Reading a nanobody interface on a bacterial Rieske protein

The target is a bacterial Rieske domain-containing protein, or possibly one domain of it.

Target sequence: MNEYPRRDFLKLTSQALLAASGFLGLGGLLHYLNFSTQPQPQTRFDLGPAADFPVGSRTLLPDVPALLVHGESGFSALSLVCPHLGCTIEHSSGDGLTCPCHGSSFDADGMVQRGPAKQSLRSLRVEVTGDDQLHLFLS

Starting nanobody (VHH): EVQLVESGGGLVQPGGSLTLSCAASGFTVSKYGMAWYRQAPGKKRELVAFINSSGITNYMDSVKGRFTISRDNAKNSVYLQMNSLRAEDTAVYYCAANLRGTDSQSWGQGTLVTVSS

Modelled complex:
Amino acid sequence: MNEYPRRDFLKLTSQALLAASGFLGLGGLLHYLNFSTQPQPQTRFDLGPAADFPVGSRTLLPDVPALLVHGESGFSALSLVCPHLGCTIEHSSGDGLTCPCHGSSFDADGMVQRGPAKQSLRSLRVEVTGDDQLHLFLS
Amino acid sequence: EVQLVESGGGLVQPGGSLTLSCAASGFTVSKYGMAWYRQAPGKKRELVAFINSSGITNYMDSVKGRFTISRDNAKNSVYLQMNSLRAEDTAVYYCAANLRGTDSQSWGQGTLVTVSS
């Protein structure tokens, strides 16, 4: 393994650490200062190239949370927020979906099968851009 | 000309293992999503596993923990390691590449896997 001159390497690495710490501190301060004026929830998720999600795929997107489905007629998505009390839905055996909090269950298309939830999972809008990128919208 | 050639299929006992290979030509496998599908007699073709352009993998639930998809960029090939095979894994397995958009999949000829005692 090649080594840089020790003094230049230590100087470069320490300067990088100080710059990173400064950006993190400034980011925190700016976030604090902006918190009371304009907090904006994320409503669009960039999922990358559509080609990464082949036909027949069902992909969990935990950060949304959502299930992205590439069916024969195109892309669709289901919110994984349970309509009963807002718990995050987990997949169960097969393509079915089960809420861990109170046991509500949903079929592969998100249609409610067993309560206490009274509503089906919400469909989320998915768009394929002109350059074949996927965008998912919470609404 | 895009070509995908599957190999490695055969007859295997339940609990056995097989490795399927997919040799690609006409494109670079690392730039695209690559997938394995299977079709049992009288059934619709179903997605088994895929590896995206970033190397992230996904599997259908019934094969998780038993099958592994991988690729070798130097050989421009994709593999499906199948362990703990069961009778329900019997199918023709197809390699596919999603080259552009949702309608642009290229397919191989398929390789038959039979799991029988």

The site centres on target residues 49 to 57, where a short helix bearing Ala51 and Asp52 runs through a loop at Pro54 and Val55 into a strand. Numbering is sequential along each chain and follows no antibody scheme. Every structure and binding effect here is computed rather than measured.

At the start, the binder's framework residues Tyr37 and Leu47 lie against this stretch, while its CDR2 meets target Asp52, Pro54 and Ser57. Each step makes substitutions in the working design, the highest-ranked binder so far, and is judged against it.

What does p.Phe50Tyr + p.Ser53Asp do in CDR2?

Prediction: The pair scores below the start. Binder Phe50 rests on target Pro54 and Ser57, and binder Ser53 hydrogen-bonds to target Asp52 through backbone and side chain. The variant cannot be placed reliably, but repulsion between the aspartates is plausible.

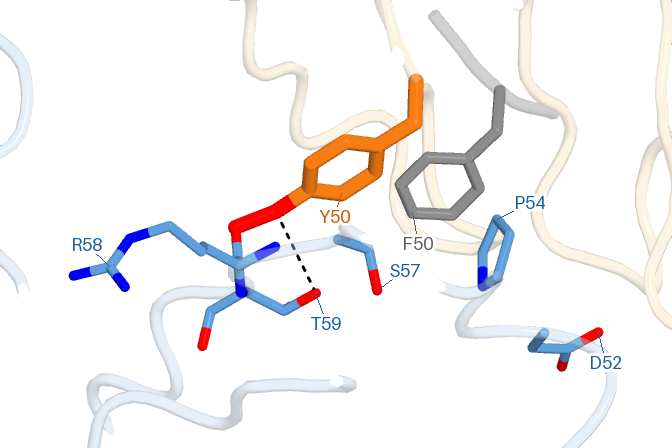
The p.Phe50Tyr substitution, old side chain gray and new orange, with target residues including Pro54 and Ser57 in blue. Only one of the repeated predictions is pictured each time, with dashes for its possible hydrogen bonds; the description keeps to bonds found in a majority of the models.

How do the positive charges of p.Ala35Lys + p.Ser53Arg fare?

Prediction: Predicted binding is reduced, with no dependable pose. Lysine may crowd target Pro54, which binder Ala35 touches from CDR1, and arginine gives up the hydroxyl that bonds to target Asp52.

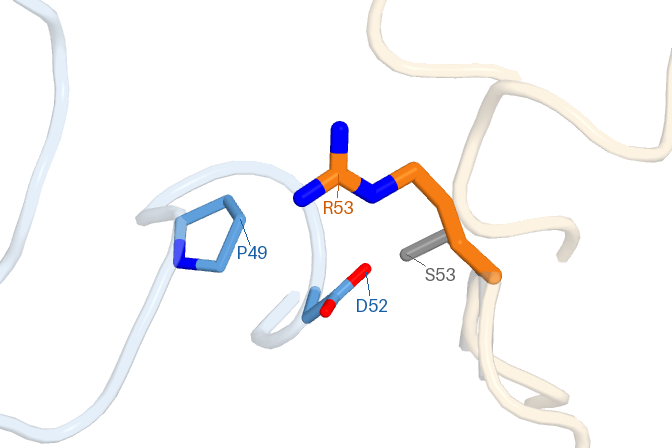
The p.Ser53Arg substitution laid onto the earlier pose, near target Pro49 and Asp52.

What follows from p.Phe50Ile + p.Asn52Asp?

Prediction: This scores below the working design and cannot be positioned with confidence. Isoleucine removes the ring lying on target Pro54. Binder Asn52 touches target Asp52, so an acid there could also be repelled.

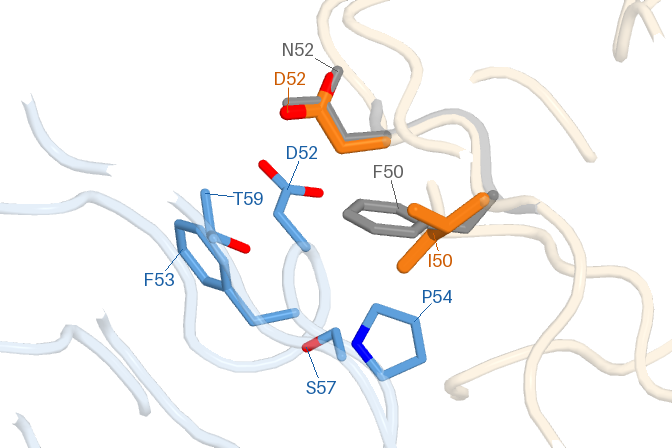
The p.Phe50Ile + p.Asn52Asp pair laid onto the earlier pose, near target Asp52, Pro54 and Ser57.

What about p.Ser53Trp alone?

Prediction: It is predicted to be damaging, and its placement is uncertain. A bulky ring probably cannot reproduce serine's close hydrogen bonding to target Asp52.

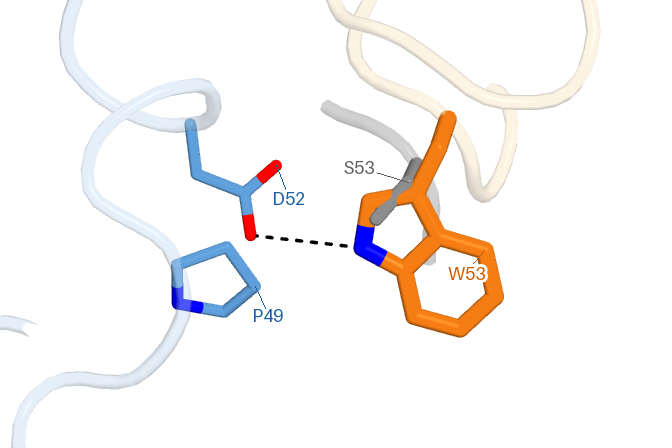
The p.Ser53Trp substitution with target Pro49 and Asp52.

How does the binder respond to p.Gly33Glu + p.Gly101His?

Prediction: Computed binding is reduced. Gly33 in CDR1 grazes target Ala51 and Asp52, and Gly101 in CDR3 grazes target Asp132. No clear pose emerges, but either larger side chain might lack room, and glutamate could bring like charges together.

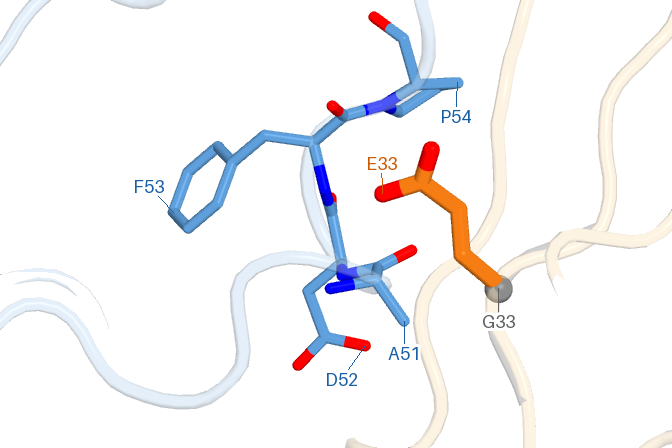
The p.Gly33Glu substitution laid onto the earlier pose, near target Ala51 and Asp52.

Where does p.Asn58Glu + p.Arg100Gly rank?

Prediction: It scores below the working design, without a trustworthy pose. Asn58 in CDR2 only brushes target Arg58 and Thr59, as Arg100 in CDR3 does target Asp132. Such faint contacts do not explain the result.

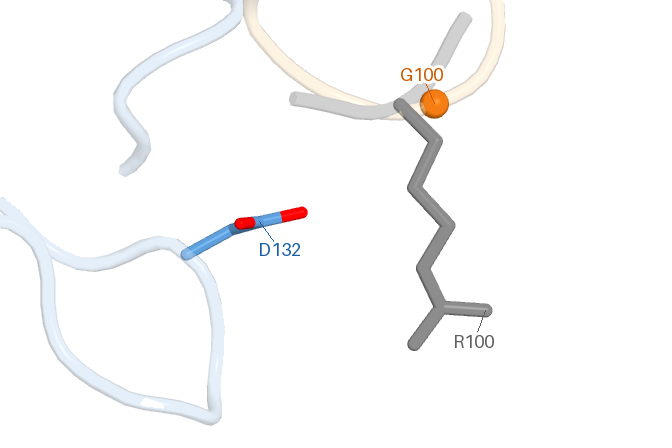
The p.Arg100Gly substitution with target Asp132.

What happens with p.Phe50Trp + p.Leu99Phe?

Prediction: Predicted binding is improved, and this becomes the working design. Tryptophan keeps the packing on target Pro54 and Ser57, while its ring NH adds a hydrogen bond to the backbone of target Asp52. In CDR3, Phe99 skims target Ala51 and Asp132, where leucine had no lasting contact, and binder Asn98 now reaches target Pro54. This step alone cannot divide the credit.

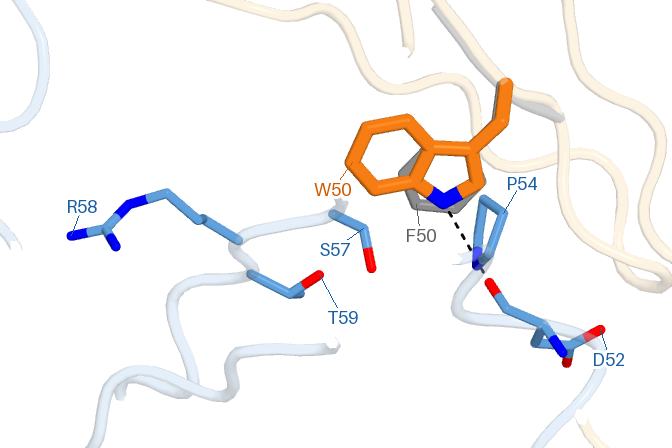
The p.Phe50Trp substitution with target Asp52, Pro54 and Ser57.

How does p.Asn98Ile + p.Arg100Ser fare in CDR3?

Prediction: The pair is predicted to be advantageous and is carried forward. Ile98 gives up asparagine's hydrogen bond to the backbone of target Ala51 but still lies on Ala51 and Pro54, a nonpolar patch that may suit it better. Binder Ser100 only grazes target Ala51 and Asp132. The gain comes even though binder Ala35 loses its packing on target Pro54, and binder Thr102 on target Phe75.

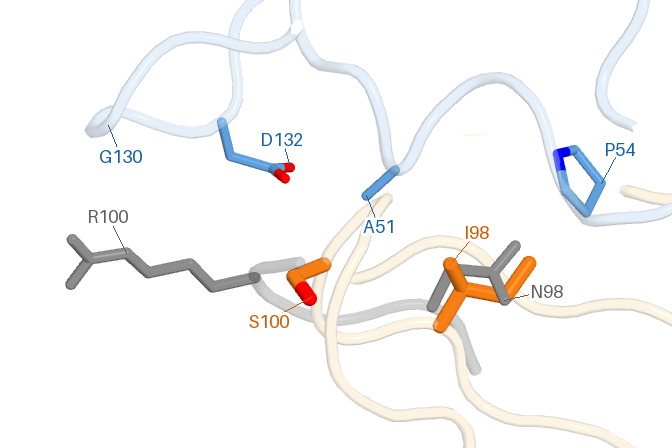
The p.Asn98Ile + p.Arg100Ser pair with target Ala51, Pro54 and Asp132.

What is the effect of p.Trp50Ser + p.Asn52Leu?

Prediction: Predicted binding is greatly reduced, and the pose is unresolved. Serine is probably too small to cover target Pro54 and Ser57, while leucine would put a greasy group beside the charged target Asp52.

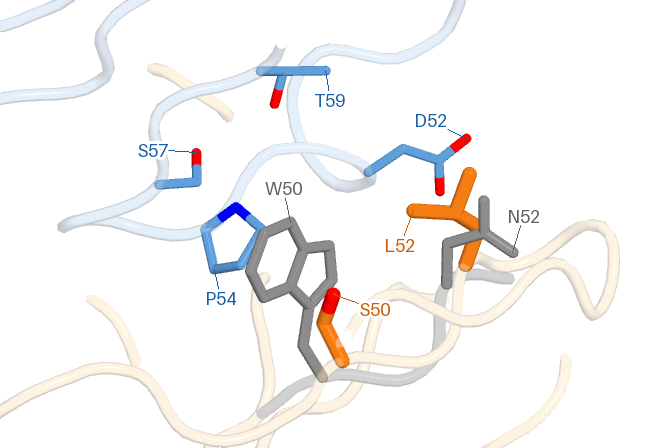
The p.Trp50Ser + p.Asn52Leu pair with target Asp52, Pro54 and Ser57.

And p.Trp50Met + p.Gly101Asp?

Prediction: The variant scores far below the working design, with no reliable placement. Methionine lacks tryptophan's ring and its hydrogen-bond donor. The backbone of binder Gly101 by now bonds to target Asp132, which an added acid may repel.

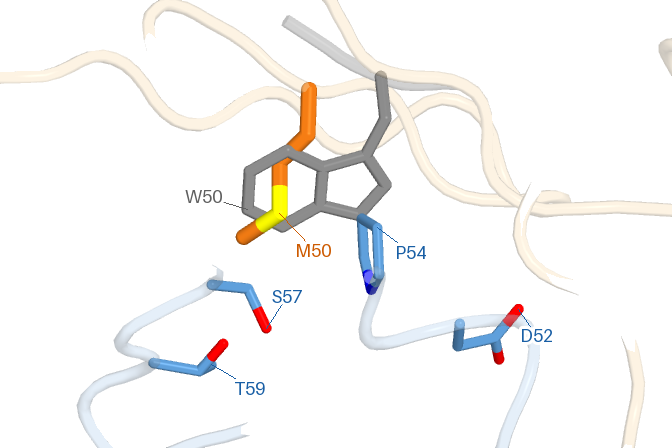
The p.Trp50Met substitution with target Asp52, Pro54 and Ser57.

What does restoring arginine with p.Ser100Arg do?

Prediction: Predicted binding is essentially unchanged, so serine stays. Arginine reaches further, bonding to the backbone of target Gly130 and leaning on target Asp132, yet these contacts bring no clear benefit. This suggests that Ile98 drove the gain when positions 98 and 100 changed together.

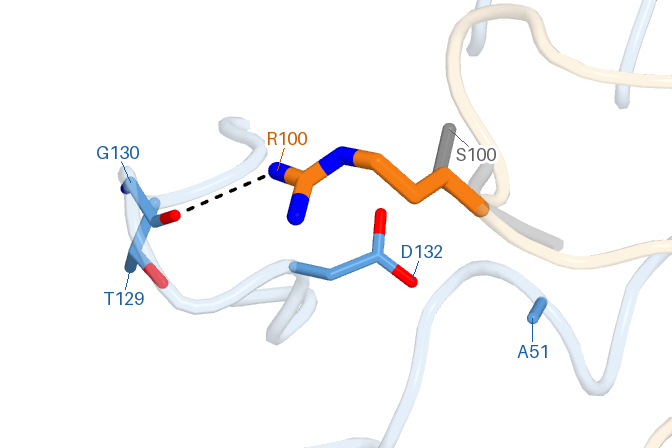
The p.Ser100Arg substitution with target Gly130 and Asp132.

What comes of adding a methyl group with p.Gly33Ala?

Prediction: It scores above the working design and replaces it. Glycine has no persistent target contact at this stage, whereas alanine lightly touches target Ala51 and Asp52. The methyl may fill a small gap or stiffen CDR1.

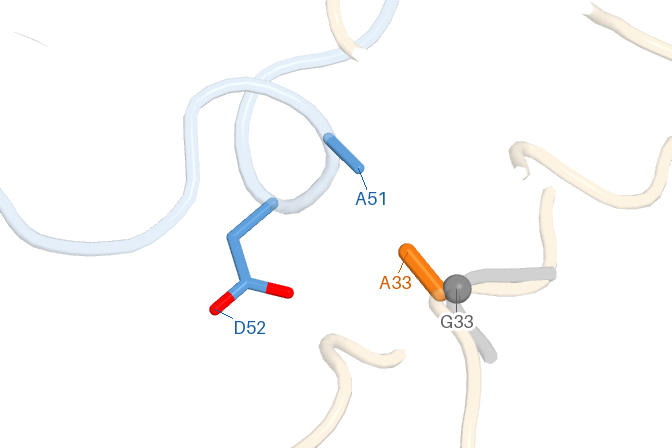
The p.Gly33Ala substitution with target Ala51 and Asp52.

How does p.Trp50Tyr + p.Thr102Asn compare?

Prediction: The pair is predicted to be damaging. Tyrosine still covers target Pro54 and Ser57 but loses the bond to the Asp52 backbone. In CDR3, Thr102 rests on target Val128, whereas asparagine only brushes Val128 and Asp132. A new bond from binder Asp61 to the backbone of target Gly94 apparently does not compensate.

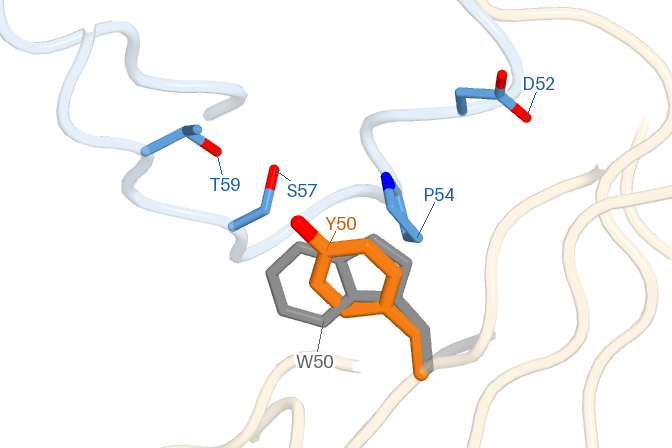
The p.Trp50Tyr substitution with target Asp52, Pro54 and Ser57.

What does p.Asn52Asp + p.Ser53Gly do?

Prediction: Modelled binding is sharply reduced, and no convincing pose is found. Both original residues meet target Asp52. The pair removes a hydroxyl that bonds to it and adds a negative charge nearby, and either could be costly.

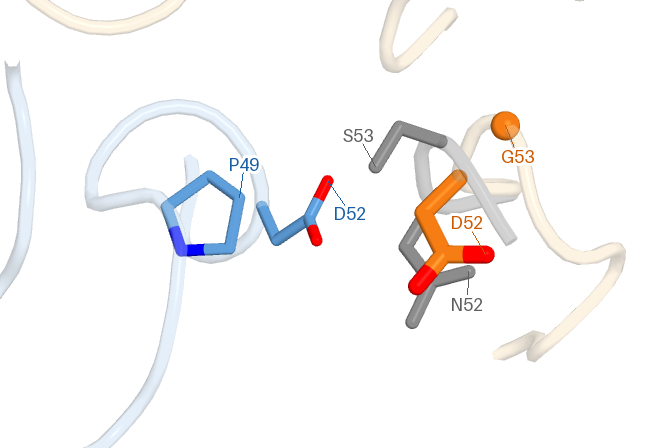
The p.Asn52Asp + p.Ser53Gly pair laid onto the earlier pose, near target Pro49 and Asp52.

Where does p.Ala33Leu + p.Trp50Arg land?

Prediction: It scores far below the working design, with its position in doubt. Leucine may overfill the space beside target Ala51 and Asp52. Arginine can donate hydrogen bonds, but is probably a poor replacement for a broad ring on target Pro54.

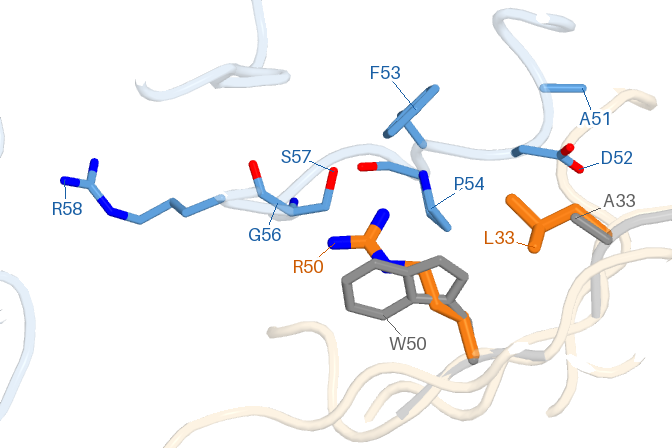
The p.Ala33Leu + p.Trp50Arg pair laid onto the earlier pose, near target Ala51, Asp52, Pro54 and Ser57.

What about p.Ser100Arg + p.Gln105Leu?

Prediction: The pair is predicted to be tolerated, ranking about level, and is not kept. Arginine again meets target Gly130 and Asp132. Gln105 in CDR3 only skims target Val55 and leucine makes no regular contact, so little seems to be at stake there.

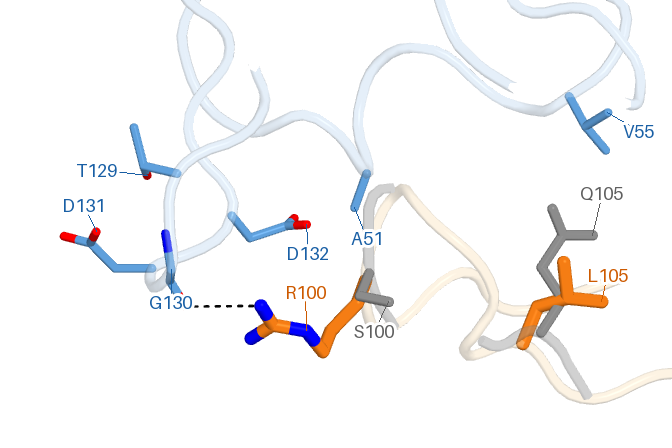
The p.Ser100Arg + p.Gln105Leu pair with target Val55, Gly130 and Asp132.

What does p.Trp50Phe do on its own?

Prediction: Predicted binding is reduced, so tryptophan stays. Phenylalanine retains the packing on target Pro54 and Ser57 but cannot bond to the Asp52 backbone. The binder's framework Asp61 also trades its bond to target His91 for one to the backbone of target Gly94. This step isolates the value of Trp50, which probably lies in its hydrogen bond and larger ring.

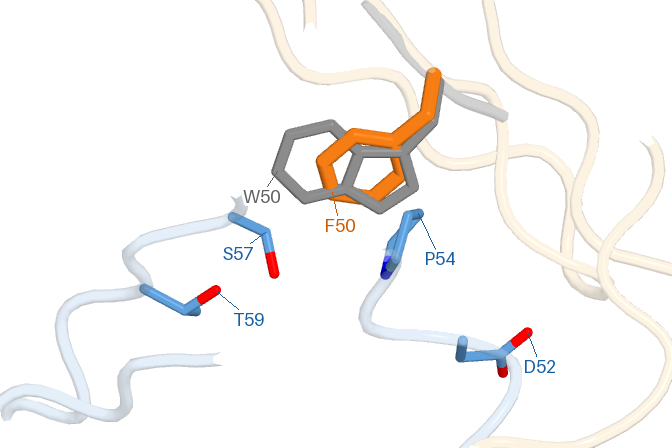
The p.Trp50Phe substitution with target Asp52, Pro54 and Ser57.

The top-ranked variant of the series carries p.Gly33Ala + p.Phe50Trp + p.Asn98Ile + p.Leu99Phe + p.Arg100Ser. It scores far above the start, and its interface is predicted with confidence.

Final sequence: EVQLVESGGGLVQPGGSLTLSCAASGFTVSKYAMAWYRQAPGKKRELVAWINSSGITNYMDSVKGRFTISRDNAKNSVYLQMNSLRAEDTAVYYCAAIFSGTDSQSWGQGTLVTVSS

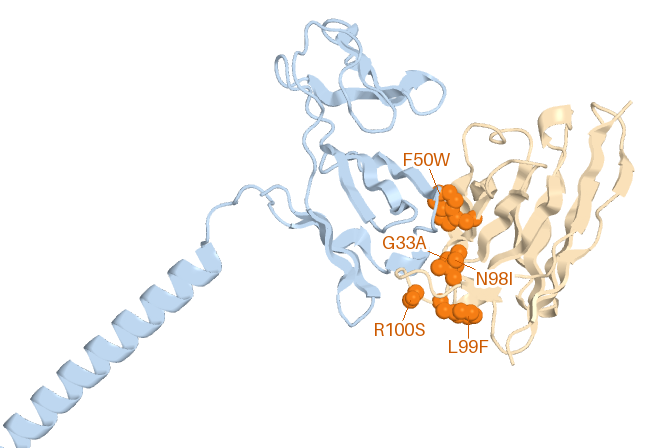
The final complex, target pale blue and binder pale orange, with side chains that differ from the start as orange spheres.

The predictions favor a binder that covers target Pro54 with nonpolar surface and offers hydrogen bonds to target Asp52. Tryptophan at binder position 50 does both, supported by neutral Asn52 and the small hydroxyl side chain of Ser53. Hydrophobic Ile98 appears to suit target Ala51 and Pro54, and alanine is preferred to glycine at binder position 33. Binder Tyr37, Leu47 and Asp61 contribute framework contacts but were never varied, while binder Gly101 and Thr102 meet target Asp132 and Val128, respectively.

Binder positions 100 and 105 look permissive for the residues tried, and the contribution of Phe99 remains unseparated. The predictions argue against replacing Trp50, placing bulky side chains at binder positions 33 or 53, and bringing acids near target Asp52 or Asp132, though much of that evidence comes from paired substitutions with uncertain poses.